Designing a minibinder against a putative pre-16S rRNA nuclease

The binder covers a surface where target helices lie beside a stretch of strand and loop. The target is a putative pre-16S rRNA nuclease from a Chlamydiota bacterium, possibly a single domain of it, and the binder is a helical protein of 88 residues.

Target sequence: MRILGIDYGKKRIGVSISSKVAQMALPLATIEHEGSLPKAMMLLKKKFLELKDIKEIALGWPLLMSGEQSPMCKEVLQFKSLLEATFKIPVYLVDERLTTKIAEDSFKSIGISRKDRTAHIDQAAAVNILNTFLDKKKYL

Starting binder: QSIKEFFKSLLKELLNADSYEERKDVVKKFFKKLSKLQPSDPKSKAALQFVIAAFIRVVKNKNKSEKEQQEIIKRDKKEFVEFFKENQ

In silico complex, binder last:
């Protein structure tokens, strides 16, 4: 039984996946959809068909640091509805106020170049989203 | 050498790291080794995926107290071992 983590962005989607037993979030893919929800969904369907036993989706919810919804939250809610309709599995919103910043600051702290960081940042953000979700399940 | 040896060395060094600084140095070392490999090779992709996952686990807690970090390090070591077992 596995869980997908999704960092939805205007041009790209970062995707992570849980390991089967170890409850580790692993980077899986970056999907380039360039602003098209139909294209994003088509590419996700291809990736989803390659995977088995996907039970749930943890979807990043880009709240402002104040706790209020950002403009991106409306698009994420549309995307959530589309995921639920398409895959027929639960999709949970995960507060991501710090996930992208944490990923970027983490790479900087160990001296990884900006070039190398840019190549992996979307997947790292998706890993953080899924880790947050998995941490909550451990304590429930 | 081989990707299998890469994973074994990474696990060994992570299990022997007992501080944030030691863990950070291990992840940095192995991340640099991978940045020189071809990303299209499936085994190199899997190695990169694990190094990124391990790295995020290590640095997420850099600002925690020494006592909190020791508890996190103990928990992480158990989870790293479980991950390697399921990916044999």

Every structure and outcome here is computed, and none comes from a laboratory. Each step swaps binder residues in the reference, the best design so far. Swapped residues always belong to the binder, and the partners they touch to the target.

The first step takes Ser35 to Thr, Lys60 to Ala and Glu82 to Arg. Ser35 grazes target Asp116, Lys60 forms a salt bridge with Asp135, and Glu82 rests on Ala22. Would the binder be predicted to hold more firmly? Yes, and this becomes the reference. Thr35 brushes Ile112, Ala60 brushes Asn128, and Arg82 stays on Ala22. Binder Arg57 takes over the bridge to Asp135, perhaps covering for the lost lysine, but no single swap can be credited.

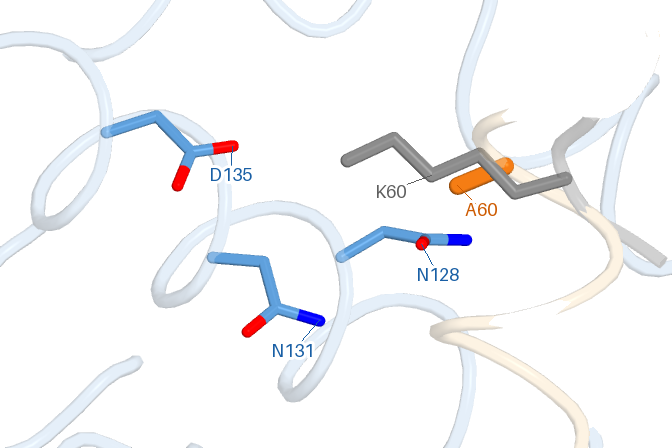
Lys60 to Ala, with the old side chain gray, the new one orange, and target Asn128, Asn131 and Asp135 blue. The close-ups each come from a single predicted structure, whose polar contacts are dashed; the text follows the consensus of the predictions, so the two can differ.

Next come Phe31 to Val, Phe55 to Tyr and Ile56 to Met. Both phenylalanines touch target Phe107 and Ile110, while Ile56 meets Ala124 and Val127. Does the variant still hold as well in the prediction? No, it holds less well, and no reliable placement emerges. Reshaping these hydrophobic side chains together may spoil their fit.

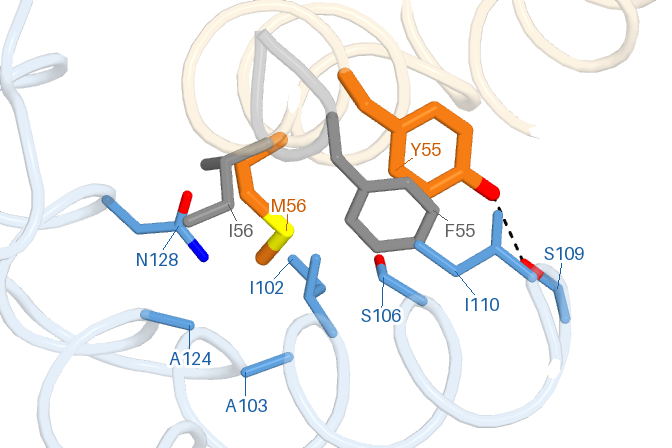
Ile56 to Met and Phe55 to Tyr, near target Ser106, Ile110 and Ala124.

Glu86 hydrogen-bonds to target Ser19 and the backbone of Lys20 and Val21. Is Glu86 to Val favourable or unfavourable for predicted binding? Unfavourable. Valine leans on Val21, but its side chain cannot hydrogen-bond, which probably explains the loss.

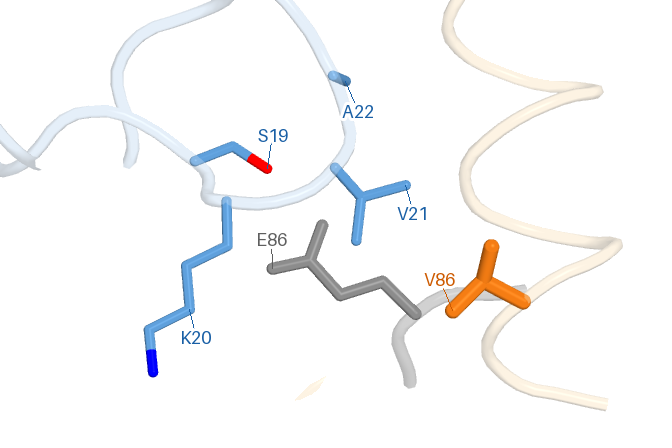
Glu86 to Val, beside target Ser19 through Ala22.

Glu21 has no lasting target contact, and Ala60 only skims Asn128. With Glu21 to Lys and Ala60 to Arg, would the modelled grip be firmer? Yes, and both swaps are carried forward. Arg60 hydrogen-bonds to Asn128 and Thr132, lies against Asn131 and takes over the bridge to Asp135. Lys21 stays clear of the target, so arginine's reach across this polar patch is the likelier cause.

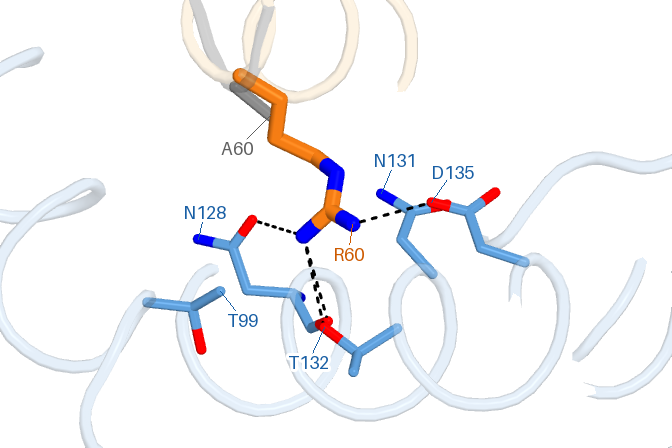
Ala60 to Arg, with target Asn128, Asn131, Thr132 and Asp135.

Gln49 touches target Pro27 and hydrogen-bonds to its backbone, while Ala53 sits against Leu26. After Gln49 to Met and Ala53 to Arg, is the binder expected to hold as well? No, far less well, and its position becomes uncertain. Methionine cannot keep that bond, and a long, charged arginine may not fit where alanine sits.

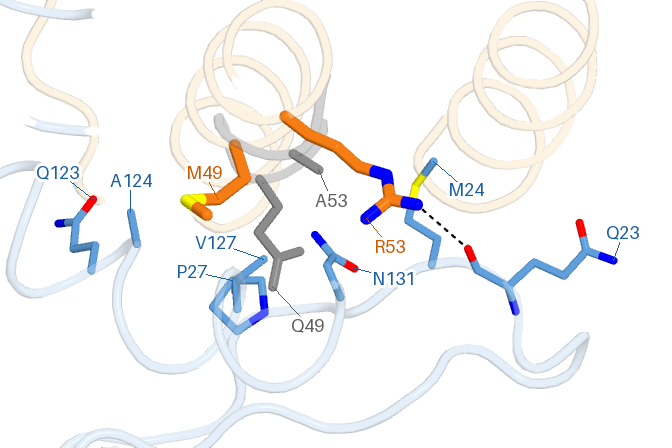
Gln49 to Met and Ala53 to Arg, near target Met24, Pro27 and Val127.

The following step combines Gln49 to Met, Phe55 to Gln and Glu86 to Ile. Gln49 bonds to target Pro27, Phe55 covers Ser106, Phe107 and Ile110, and Glu86 bonds to the Lys20 to Ala22 backbone. Is the set favourable for computed binding? No, it is unfavourable. Gln55 gains a bond to Ser109 but leaves Phe107, Ile86 loses contact, and Met49 touches Pro27 without bonding. These losses plausibly add up. Because Met49 still permits a pose here, suspicion for the previous result leans toward Arg53.

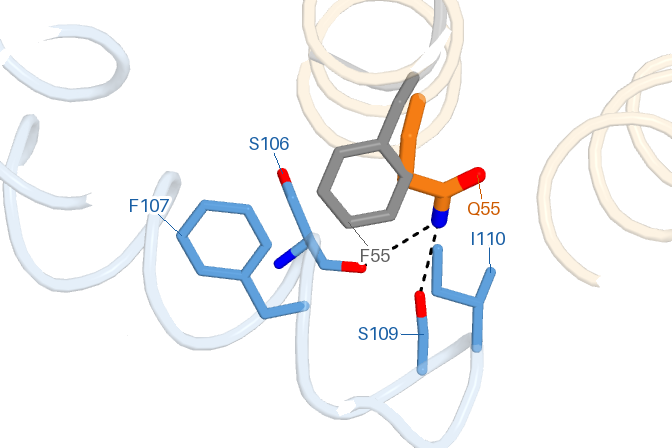
Phe55 to Gln, with target Ser106, Phe107, Ser109 and Ile110.

Consider Lys28 to Val, Ala53 to Met, Glu79 to Phe and Arg82 to Met. Lys28 touches target Ile110 and Ala53 touches Leu26, while Glu79 and Arg82 bond to the backbone of Gln23 and Val21, respectively. Would the predicted hold be firmer? No, far weaker, with no trustworthy pose. Crowding at position 53 and the removal of polar groups facing the loop are both possible causes.

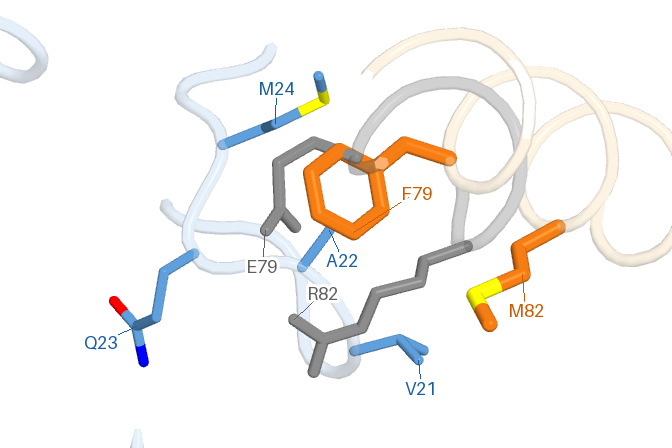
Glu79 to Phe and Arg82 to Met, beside target Val21 through Met24.

Arg60 spans target Asn128 to Asp135, and Glu86 bonds to the backbone around Val21. Does a variant with Arg60 to His and Glu86 to Asp hold as well in the model? No, less well. His60 still bonds to Asn128 and Asp135, but the salt bridge and the bond to Thr132 go, and Asp86 merely touches Val21. Both replacements are shorter, so reach probably matters.

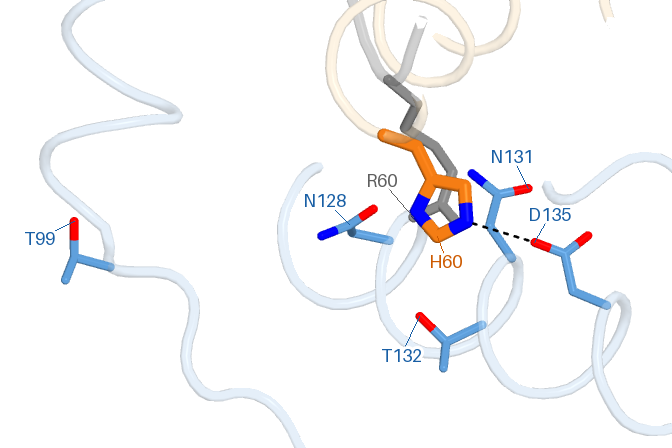
Arg60 to His, with target Asn128, Thr132 and Asp135.

Val59 nestles against target Ile102 and Ser106. Is Val59 to Ala favourable or unfavourable for predicted binding? Strongly unfavourable. Alanine hardly reaches either partner, so removing two methyl groups likely leaves a costly gap between the helices.

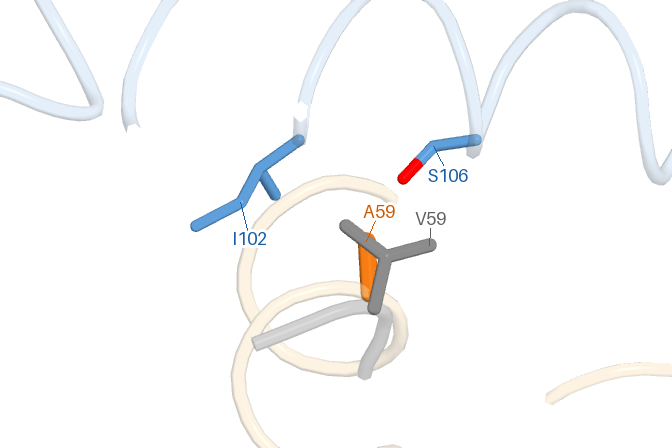
Val59 to Ala, facing target Ile102 and Ser106.

Arg57 hydrogen-bonds to the backbone of target Gln23. Would Arg57 to Thr give a firmer computed hold? No, a far weaker one. Thr57 touches Met24 and the binder shifts, losing the Gln49 bond and the Ile52 contact at target Pro27, along with Phe50's contact with Met24. A short side chain that branches close to the backbone may suit this helical position poorly.

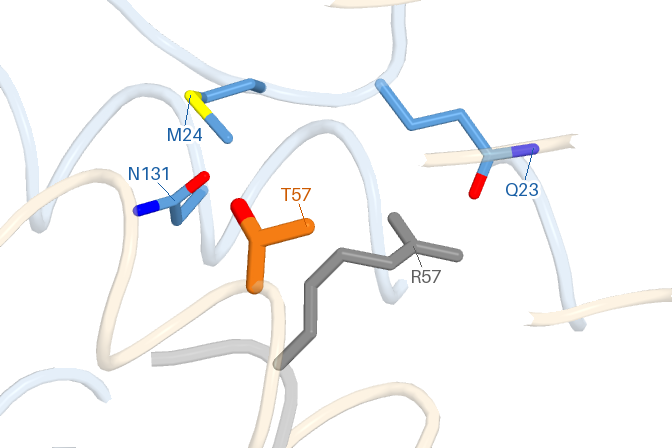
Arg57 to Thr, near target Gln23, Met24 and Asn131.

Now take Phe50 to Asn, Arg57 to Val and Arg75 to Phe. Phe50 rests on target Met24, Arg57 bonds to Gln23, and Arg75 lies near the like-charged Lys138. Is the variant predicted to hold as well? No, far less well, and it cannot be placed with confidence. Valine branches as threonine does, and asparagine gives up hydrophobic contact, so either could outweigh any relief of charge repulsion.

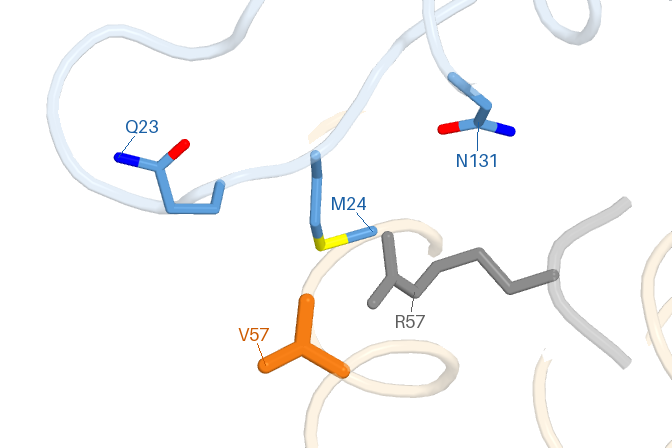
Arg57 to Val, laid onto the reference pose near target Gln23, Met24 and Asn131.

Arg60 to His and Glu86 to Asp return, joined by Arg75 to Tyr and Arg82 to Leu. Arg60 bridges to target Asp135, Arg75 neighbours Lys138, and Arg82 and Glu86 bond to the backbone around Val21. Does the prediction favour this set? No, it is strongly unfavourable. His60 keeps a hydrogen bond to Asp135, Tyr75 grazes Gln23, Leu82 touches Val21, and Asp86 skims Lys20. The drop exceeds that of the earlier pair, suggesting that at least one of the additional arginines is useful.

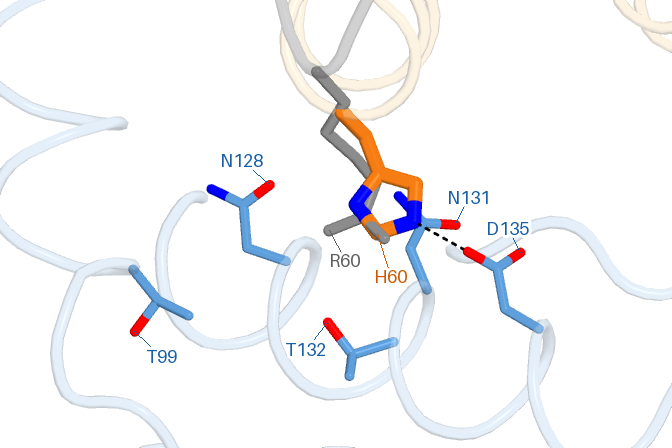
Arg60 to His, among target Asn128, Asn131, Thr132 and Asp135.

Glu79 touches target Gln23 and Met24 and bonds to the Gln23 backbone. With Glu79 to Lys, would the binder be expected to hold more firmly? Yes, and the reference takes up this swap. Lys79 bonds to the backbone of both Ala22 and Gln23 and stays against Met24, although binder Arg82 loses its bond to Val21. Lysine's amino group probably suits the loop's exposed carbonyl oxygens.

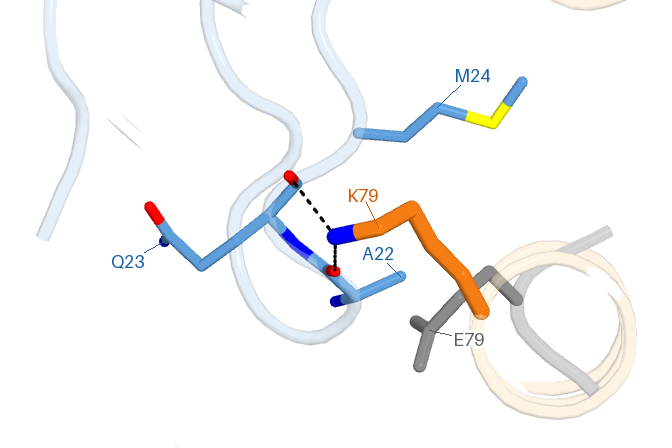
Glu79 to Lys, beside target Ala22, Gln23 and Met24.

Another step makes Phe31 to Tyr, Phe55 to Leu, Ile56 to Val and Arg57 to Met. In this reference, Phe31 touches target Ile110 and Ile112, Phe55 touches Ser106 and Ile110, Ile56 meets Ile102, Ala124 and Val127, and Arg57 engages Asn131 and Asp135. Does the modelled hold survive? Yes, it even improves, and all four swaps are kept. Tyr31 retains its partners and adds bonds to Asp116 and the Ser113 backbone. Leu55 also reaches Phe107, Val56 trades Ile102 for Asn128, and Met57 has no persistent contact. Added hydrogen bonds and a closer fit may share the gain. Arginine is evidently dispensable at 57 here, perhaps because methionine is also long and suits a helix.

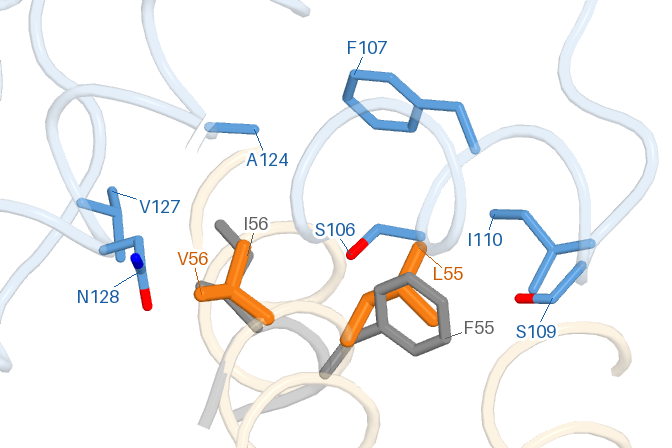
Ile56 to Val and Phe55 to Leu, with target Phe107, Ile110, Ala124 and Val127.

Next are Phe7 to Ala, Val27 to Phe, Arg82 to Lys and Glu86 to Gln. Phe7 touches target Met24, Val27 touches Ile110, Arg82 bonds to the Val21 and Ala22 backbone, and Glu86 bonds to Ser19. Are these favourable or unfavourable for predicted binding? Neither; they look neutral, and the reference stands. Ala7 loses contact and Lys82 only leans on Ala22, but Phe27 keeps Ile110 and Gln86 keeps the Ser19 bond. New bonds from binder Tyr20 to target Ser109 and from Tyr31 to Ser113 may offset the losses.

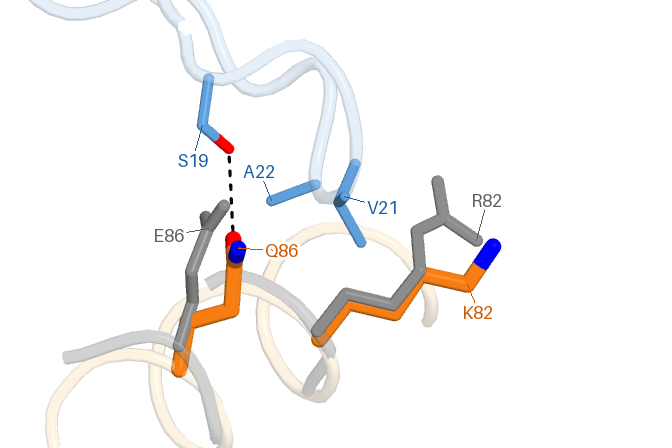
Arg82 to Lys and Glu86 to Gln, near target Ser19, Val21 and Ala22.

Gln1 is away from the interface, Phe50 covers target Met24 and Leu26, and Arg75 now bridges to Asp135 while remaining near Lys138. Would Gln1 to Met, Phe50 to Ile and Arg75 to Lys tighten the predicted hold? No, it becomes far weaker. None of the new residues keeps a stable target contact. Losing the ring, the salt bridge or both is the likely cause, even though the swaps look conservative.

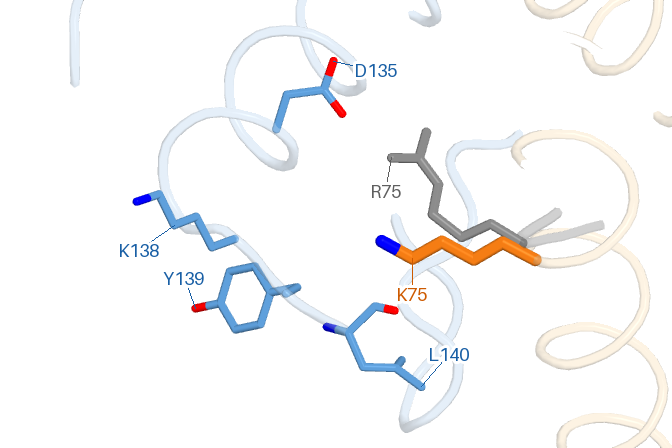
Arg75 to Lys, with target Asp135 and Lys138.

Thr35 makes no regular contact with the target. Is the Thr35 to Leu variant expected to hold as well? Yes, about as well, so threonine stays. Leucine also remains out of contact, which probably explains the indifference despite a few contacts lost elsewhere.

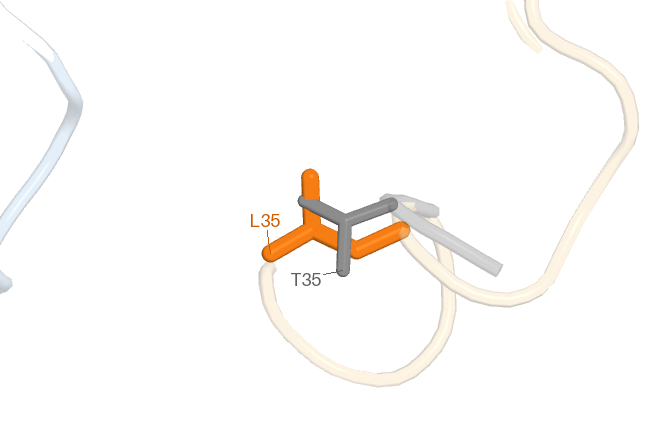
Thr35 to Leu, with no target residue close enough to draw.

Take Leu55 to Ala, Val56 to His, Lys62 to Tyr and Glu86 to Gln. Leu55 covers target Ser106, Phe107 and Ile110, and Val56 meets Ala124, Val127 and Asn128. Lys62 bridges to Asp105, and Glu86 bonds to Ser19. Is this favourable for computed binding? No, strongly unfavourable. The binder shifts, Ala55 and Gln86 make only glancing contacts, Tyr62 makes no lasting one, and His56 bonds to Asn131 while leaving Ala124 and Val127. Disrupted hydrophobic packing and the lost bridge probably contribute.

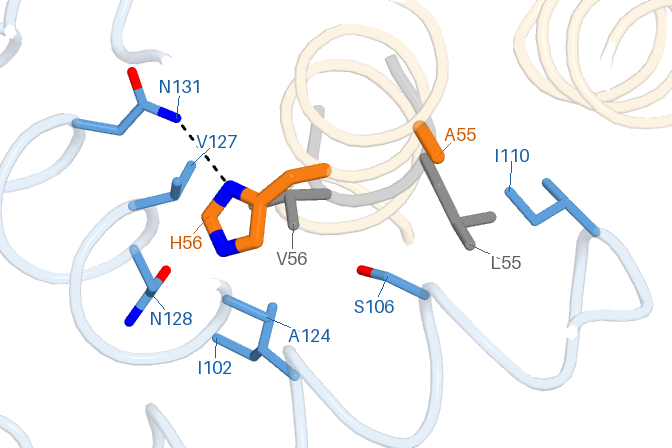
Val56 to His and Leu55 to Ala, with target Ile110, Ala124, Val127 and Asn131.

The best design overall comes from the step that introduces Tyr31, Leu55, Val56 and Met57, and it also carries Lys21, Thr35, Arg60, Lys79 and Arg82. It is predicted to bind far better than the start, with a confidently modelled interface.

Final binder: QSIKEFFKSLLKELLNADSYKERKDVVKKFYKKLTKLQPSDPKSKAALQFVIAALVMVVRNKNKSEKEQQEIIKRDKKKFVRFFKENQ

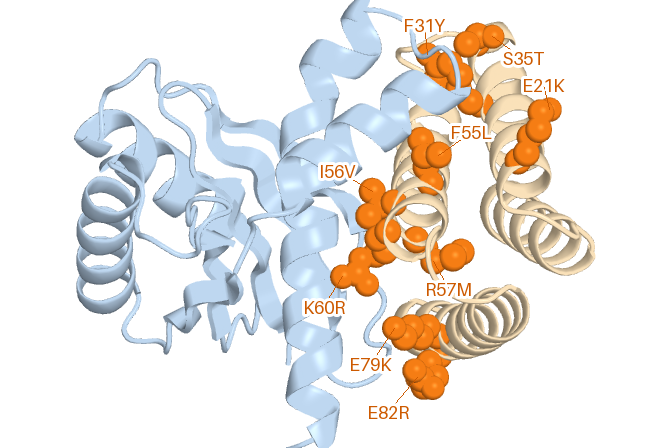
The whole final complex, with the target pale blue, the binder pale orange, and side chains that differ from the start as orange spheres.

Against this target, the predictions favour a hydrophobic centre on the binder's third helix. Ile52, Leu55, Val56 and Val59 fit against target Ile102, Phe107, Ile110, Ala124 and Val127, while Phe50 and Phe83 cover target Met24 and Leu26. Around that centre they favour polar groups with enough reach: Arg60 toward target Asn128, Thr132 and Asp135, Tyr31 toward Asp116, Lys79 and Arg82 toward the Val21 to Gln23 backbone, and Glu86 toward Ser19.

Single swaps give the clearest guidance, favouring lysine over glutamate at 79 and warning against alanine at 59, threonine at 57 and valine at 86. Grouped swaps suggest, less certainly, keeping position 53 small and avoiding the loss of Phe50, Arg60, Arg75 or the hydrophobic side chains at 55 and 56.